# Editing a minibinder against a streptococcal sigma factor-like helix-turn-helix DNA-binding protein

Target sequence: MLDFLPDNSRHSNPLESIIYEEDMKIIYQTIDEFDDIEQTIIFGYFFEDKKFTQLAREVHLSDKTVKRRLEKSLKLLREKLEE

Starting binder: SEEATKKFLAKIYKKLKKAAKKKIAKKIAKKPSGKLSLNEVLEIIEEVFEEFAEEIEDEELKEIFKKNRGLLFRKLIVFYLDLLLEEIKEADDD

Here is the predicted structure of the unmutated complex.
Amino acid sequence: MLDFLPDNSRHSNPLESIIYEEDMKIIYQTIDEFDDIEQTIIFGYFFEDKKFTQLAREVHLSDKTVKRRLEKSLKLLREKLEE
Amino acid sequence: SEEATKKFLAKIYKKLKKAAKKKIAKKIAKKPSGKLSLNEVLEIIEEVFEEFAEEIEDEELKEIFKKNRGLLFRKLIVFYLDLLLEEIKEADDD
Repeated sequence: MLDFLPDNSRHSNPLESIIYEEDMKIIYQTIDEFDDIEQTIIFGYFFEDKKFTQLAREVHLSDKTVKRRLEKSLKLLREKLEE
Repeated sequence: SEEATKKFLAKIYKKLKKAAKKKIAKKIAKKPSGKLSLNEVLEIIEEVFEEFAEEIEDEELKEIFKKNRGLLFRKLIVFYLDLLLEEIKEADDD
């Protein structure tokens, strides 16, 4: 009947880790709102260590377009974090 | 005082940025791609914060650091984003 408590145990550290978790939430929420192509570019560039030429082939865009889209996405993230 | 707090935070950010930059450069040197994943950057920032927190002996300064951890985190992420934007701008050959 009960028994589903979220597993939220965290060490009681004097540093307030919950604050930067909220900032990470902003980052992930911002990325989640990007279209599929931009998400593929961001994750491929950051998590999979792909170069612009490889990403361009995967998303069927020019190297210049991939570079420009990534620059725009990073600038939007930067602006969100400075608010 | 409020002025002392602002000076302390500016000094802290400078130290944290220098330490993060050193760890980033060291880890990038081991990577064939020449860049770090987001998770690797977050681990570096957490390490830098933990190391600095252990250095603070003054309880008042320790509290100031704790209260402003989120601000300092955001400034370090912005610093990393600026590094990436510079790298992307210089990657014109393809």

All structures and binding outcomes described here are computational predictions and have not been measured experimentally.

## Binder helices 2 and 3

Round 1 tests I88V in helix 3, where binder Ile88 packs against target Tyr45, Phe52, Lys67, Leu70 and Glu71. The edit is disfavored by the calculation, and no reliable binding mode emerges. Valine is one carbon shorter and probably underfills this site.

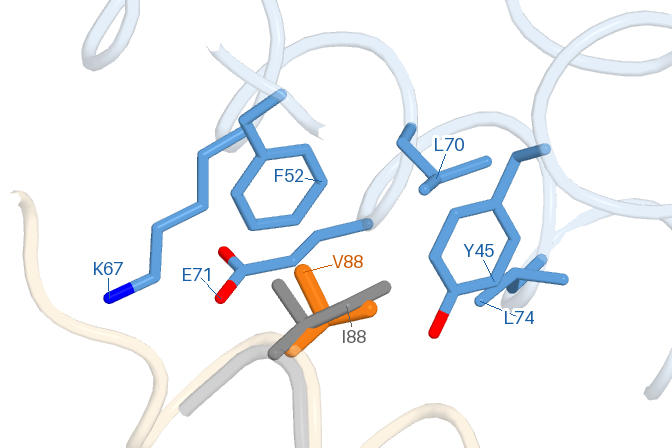
I88V beside target Tyr45, Phe52, Lys67 and Leu70, with the old side chain in gray, the new one in orange and the target in blue. Only one of the repeated predictions is pictured each time, with dashes for its possible hydrogen bonds; a bond that most other predictions lack is treated as absent in the text.

Round 2 makes L38I+L81F. Binder Leu38 touches target Phe47, while binder Leu81 rests on target Leu77 and Arg78. The pair is predicted to destabilize the complex severely, leaving its arrangement uncertain. Either isoleucine's different branching or phenylalanine's bulk could spoil the fit.

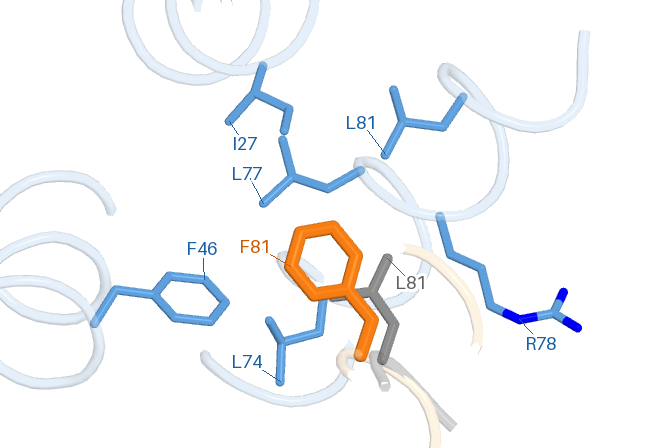
L81F among target Phe46, Leu74, Leu77 and Arg78.

In round 3, E46F+A91S replaces binder residues that only graze the target, Glu46 at Tyr20 and Ala91 at Lys67. This design is expected to be a stronger binder and becomes the baseline. Binder Phe46 packs against target Tyr20, and binder Ser91 hydrogen-bonds to target Lys67. Pairing aromatic rings is a plausible gain, but this round cannot separate the edits.

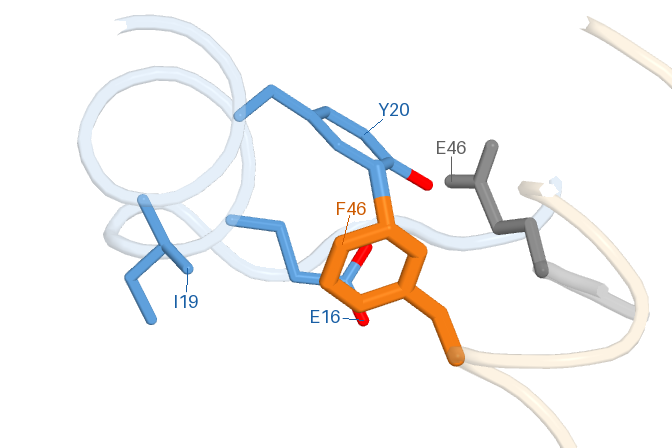
E46F near target Glu16, Ile19 and Tyr20.

Round 4 introduces F73H, where the binder's phenylalanine now lies against target Asp23. The calculation favors the edit, and it is carried forward. Binder His73 hydrogen-bonds to target Asp23 and also packs against Ile19. Histidine keeps a flat ring while giving the carboxylate a polar partner, which likely explains the gain.

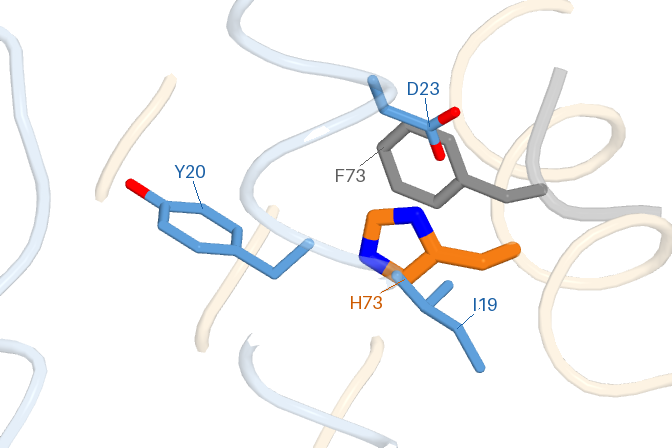
F73H with target Ile19, Tyr20 and Asp23.

Round 5 combines V78E+Y80W. Binder Val78 contacts target Arg78, Leu81 and Glu82, and binder Tyr80 brushes target Phe46. The result is expected to be a much weaker binder. The glutamate forms a salt bridge with target Arg78 and the tryptophan reaches target Phe46, but binder Leu81 loses that ring and position 78 loses its other partners. The new contacts apparently do not repay the lost packing.

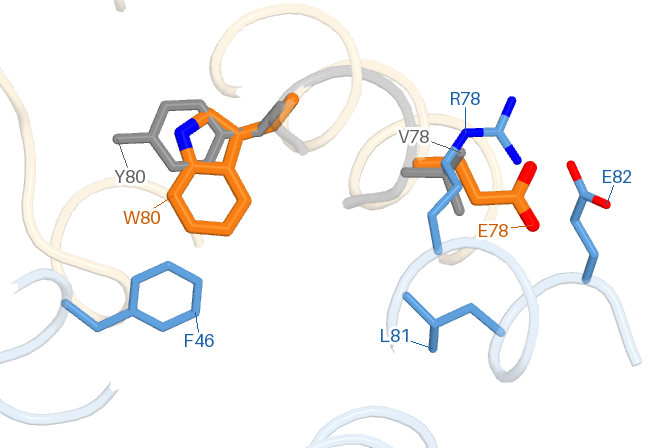
V78E+Y80W near target Phe46, Arg78, Leu81 and Glu82.

Round 6 tries N39S+V78A, shortening binder Asn39, which touches target Pro6, along with binder Val78. The calculation strongly disfavors the pair. The serine leaves target Pro6, and the alanine keeps only target Glu82. Lost packing at position 78 would fit both this round and the previous one, although neither isolates it.

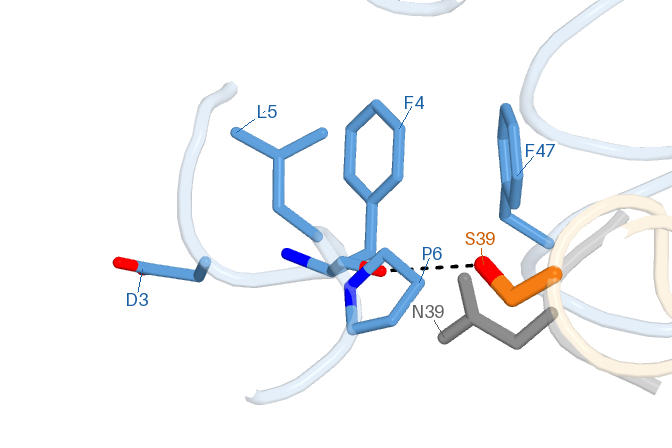
N39S beside target Phe4, Leu5, Pro6 and Phe47.

## Helix 2 and the target's N-terminal region

Round 7 applies L42I+E43L. Binder Leu42 packs against target Tyr20, and binder Glu43 forms a salt bridge with target Arg10. These edits are predicted to destabilize the complex. The isoleucine retains target Tyr20, whereas the new leucine merely skims target His11. Loss of the charge pair is a possible cause.

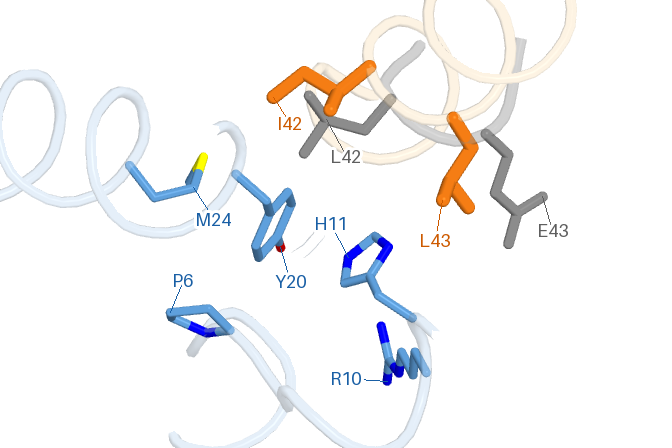
L42I+E43L with target Arg10, His11, Tyr20 and Met24.

Round 8 pairs E43L+R74E, changing the same binder glutamate and binder Arg74, which forms a salt bridge with target Asp23 and touches target Leu81. A much weaker binder is expected, and the model cannot place it with confidence. Beyond removing both salt bridges, the edits put an acid near target Asp23, probably adding repulsion.

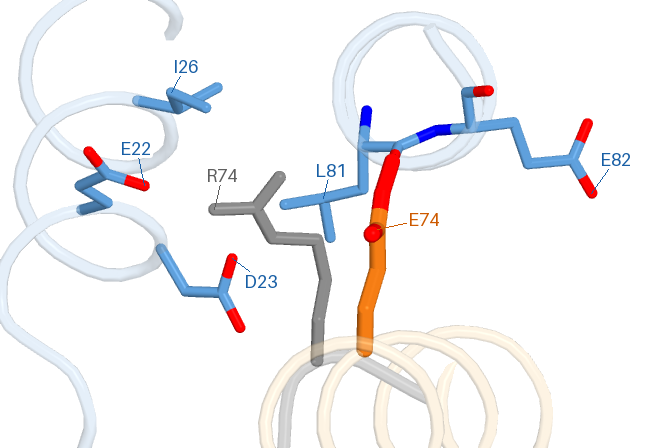
R74E near target Glu22, Asp23, Ile26 and Leu81.

## The faces around target Phe46 and Asp23

Round 9 makes Y80R alone, at the binder tyrosine that lightly touches target Phe46. The edit is strongly disfavored by the calculation. The arginine finds no lasting partner, and binder Leu84 loses target Tyr45. The tyrosine's slight contact does not explain so large an effect; it may support the binder's own fold.

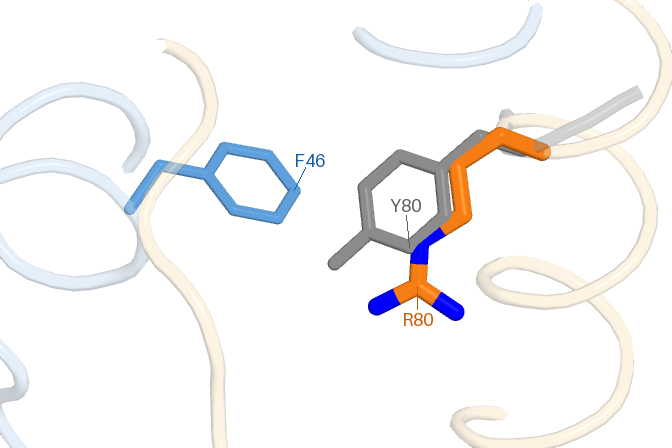
Y80R next to target Phe46.

Round 10 tests L38M+H73Y. Binder Leu38 now packs against target Met24 and Phe47, with a backbone hydrogen bond to target Phe46, while binder His73 bonds to target Asp23. The pair is predicted to destabilize the complex greatly, and no dependable structure results. Flexible methionine may fit less snugly, or tyrosine may be too long to replace histidine's bond.

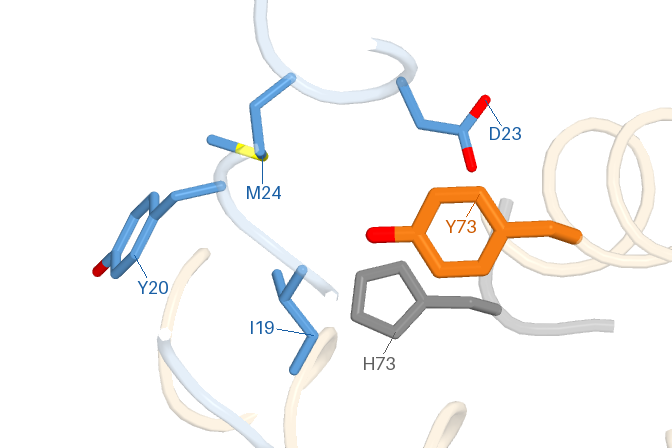
H73Y among target Ile19, Tyr20, Asp23 and Met24.

In round 11, L81A trims the binder leucine lying against target Phe46, Leu77 and Arg78. The calculation disfavors this by a wide margin. Alanine maintains no contact with the target, suggesting that this largely nonpolar site needs a larger side chain to fill it.

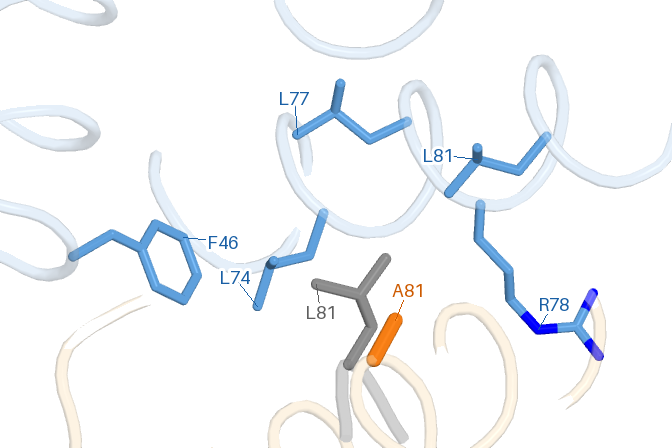
L81A facing target Phe46, Leu74, Leu77 and Arg78.

Round 12 introduces L84H, where the binder's leucine packs against target Tyr45, Phe46 and Leu74. The variant is expected to be a far weaker binder. Histidine hydrogen-bonds to target Tyr45 and still touches Phe46, but loses Leu74. A flat, polar ring seems a poor substitute for leucine here, even with the added bond.

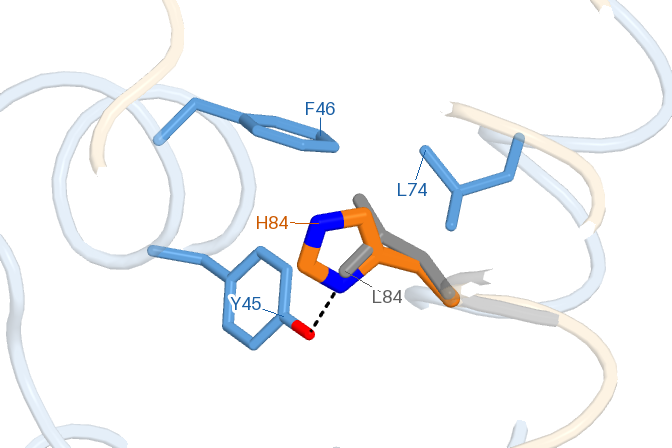
L84H with target Tyr45, Phe46 and Leu74.

## The binder's loop and the ends of helix 3

Round 13 combines K35R+K89E. In the loop, binder Lys35 hydrogen-bonds to the backbone of target Tyr45 and Lys50 and forms a salt bridge with Asp49; binder Lys89 hardly reaches target Glu71. The calculation shows no clear preference, so the baseline stays. Arginine keeps the backbone bonds without the salt bridge, and the glutamate sits near the like-charged target Glu71. Neither charge interaction appears decisive.

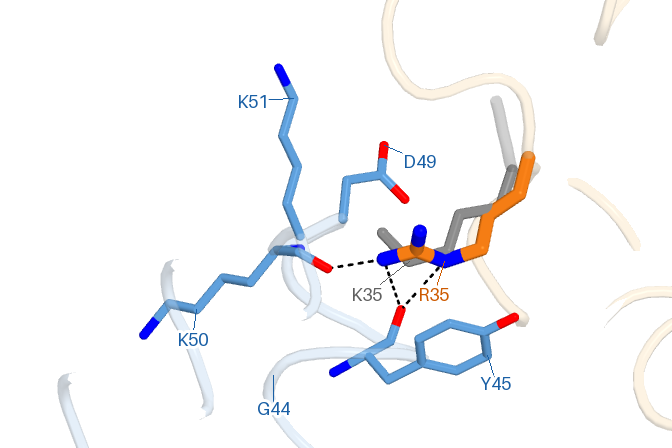
K35R beside target Tyr45, Asp49 and Lys50.

Round 14 reverts an earlier edit with S91A, removing the binder serine's hydrogen bond to target Lys67. Predicted stability is essentially unchanged, and the baseline keeps serine. The alanine packs against target Phe52 instead. This suggests that E46F supplied most of the gain in round 3.

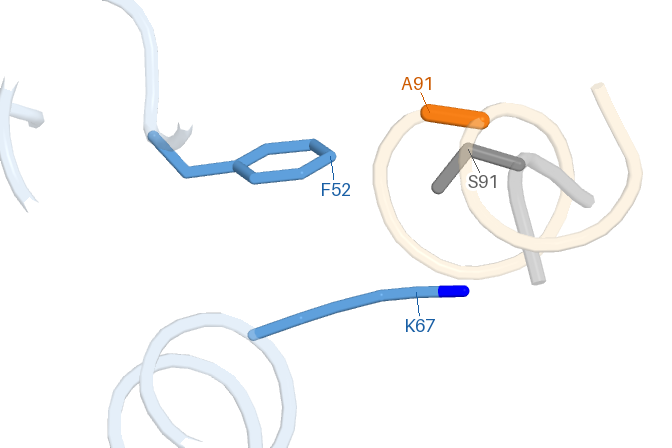
S91A near target Phe52 and Lys67.

Round 15 applies R69W+R74A to binder arginines that form salt bridges with target Glu16 and Asp23, respectively. The edits are predicted to destabilize the complex sharply, and its geometry becomes uncertain. As in round 8, this acidic surface loses positive charge opposite it, a likely cost that cannot be assigned to one arginine.

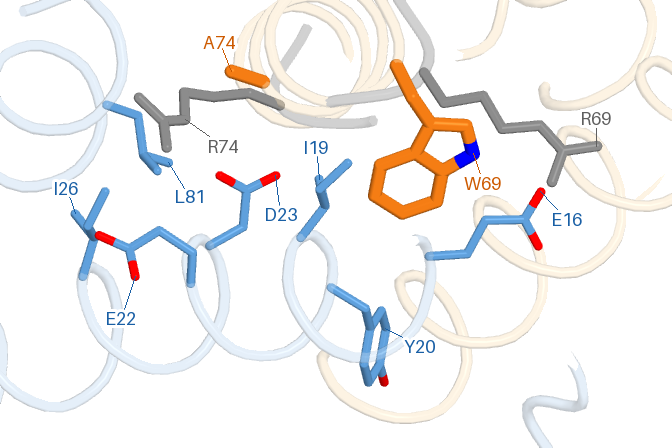
R69W+R74A across from target Glu16, Ile19, Tyr20 and Asp23.

## The rim and center of the interface

Round 16 tries N39D+K89E, at the binder's contact with target Pro6 and its glancing approach to target Glu71. The design is expected to be neither a stronger nor a weaker binder and is not kept. The aspartate only brushes target Pro6 and Arg10, and the glutamate again lies near target Glu71. Both positions seem peripheral enough to accept an acid.

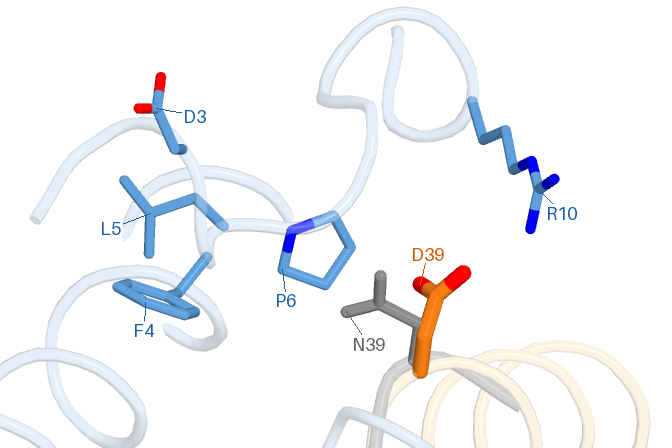
N39D near target Leu5, Pro6 and Arg10.

Round 17 makes E43I+L84F. Binder Glu43 pairs with target Arg10, and binder Leu84 sits against target Tyr45, Phe46 and Leu74. The calculation heavily disfavors the combination. The binder shifts, its loop loses bonds to target Asp49 and Tyr45, and the isoleucine meets target Pro14. The phenylalanine keeps only target Phe46, so rings may fit position 84 poorly, though the lost salt bridge could also contribute.

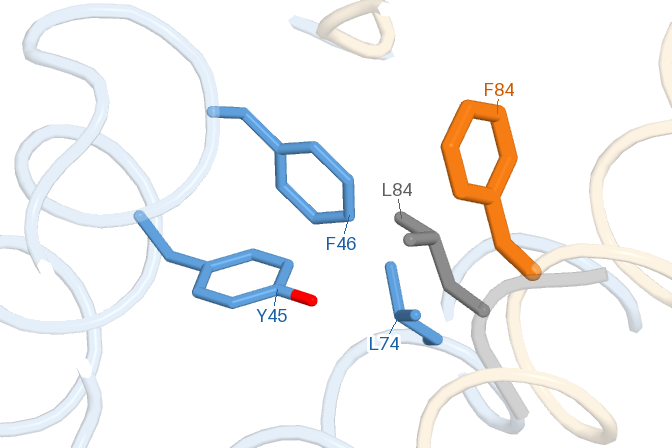
L84F with target Tyr45, Phe46 and Leu74.

Round 18 tests K35H+E50R. Binder Lys35 engages target Tyr45, Asp49 and Lys50, while binder Glu50 lies close to another acid, target Glu16. The pair is predicted to stabilize the complex and becomes the baseline. Binder Arg50 forms a salt bridge with target Glu16. The histidine keeps the backbone bond to target Tyr45 but gives up the Lys50 bond and Asp49 salt bridge. Turning repulsion into attraction is the likelier benefit, although neither edit is tested alone.

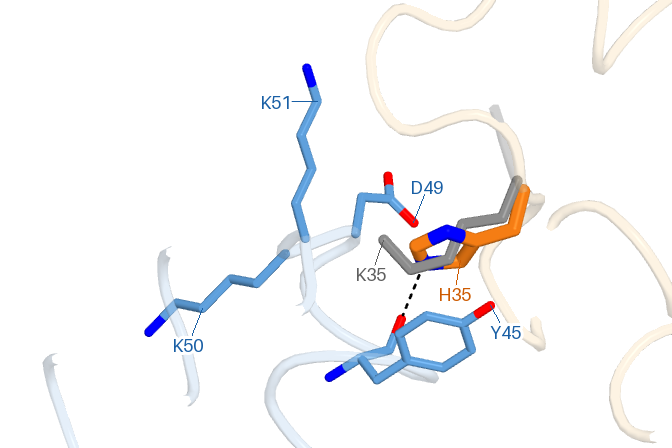
K35H beside target Tyr45, Asp49 and Lys50.

Round 19 introduces L81I, where the binder's leucine contacts target Phe46, Leu77 and Arg78. The calculation rates it about level with the baseline, which retains leucine. Isoleucine preserves those contacts and adds target Leu74, which binder Leu84 loses. An aliphatic side chain of the same size apparently suffices.

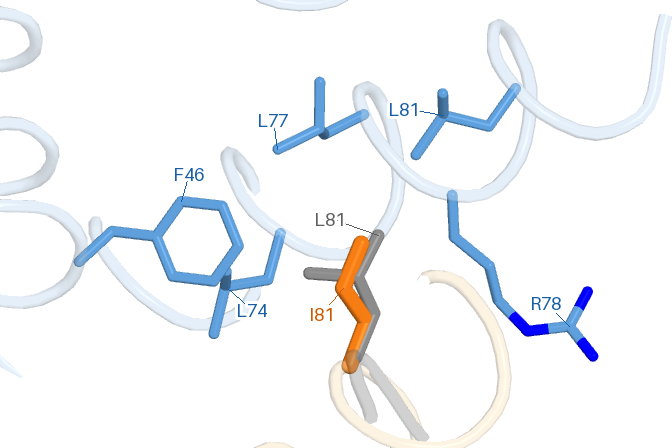
L81I among target Phe46, Leu74, Leu77 and Arg78.

## The final design and the target's preferences

The best design carries K35H+E46F+E50R+F73H+A91S. It has a confidently modelled interface and is expected to be a much stronger binder than the starting design.

Final binder: SEEATKKFLAKIYKKLKKAAKKKIAKKIAKKPSGHLSLNEVLEIIFEVFREFAEEIEDEELKEIFKKNRGLLHRKLIVFYLDLLLEEIKESDDD

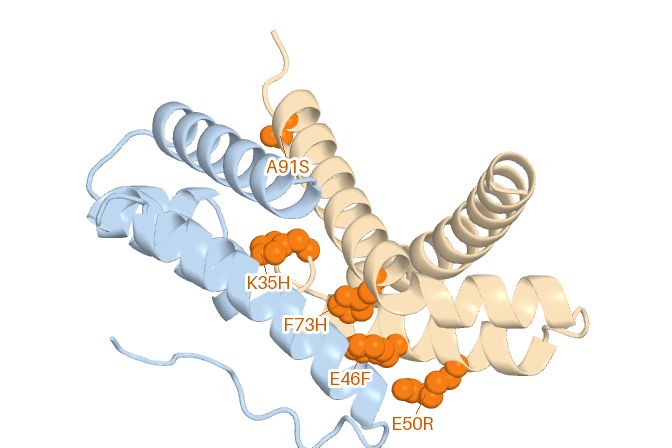
The final complex, with the target in pale blue, the binder in pale orange and side chains that differ from the start as orange spheres.

The predictions favor full-sized aliphatic side chains along binder helix 3, facing target Tyr45, Phe46, Leu70, Leu74 and Leu77: leucine or isoleucine at 81, leucine at 84 and isoleucine at 88. Shrinking 81 or 88 and placing a ring at 84 are best avoided. Binder Tyr80 is worth keeping despite its slight contact, as are Leu38 and Val78, on evidence from paired edits only.

Opposite target Glu16 and Asp23, the predictions favor positive charge and hydrogen bonding, supplied by binder Arg50, Arg69, Arg74 and His73, with binder Phe46 against target Tyr20. Of these, only His73 is supported by a single edit. Acids facing this patch are disfavored, whereas binder Glu43 appears useful near target Arg10. Binder positions 35, 39, 89 and 91 accept some variation, and a new hydrogen bond or salt bridge is not predicted to compensate for lost central packing.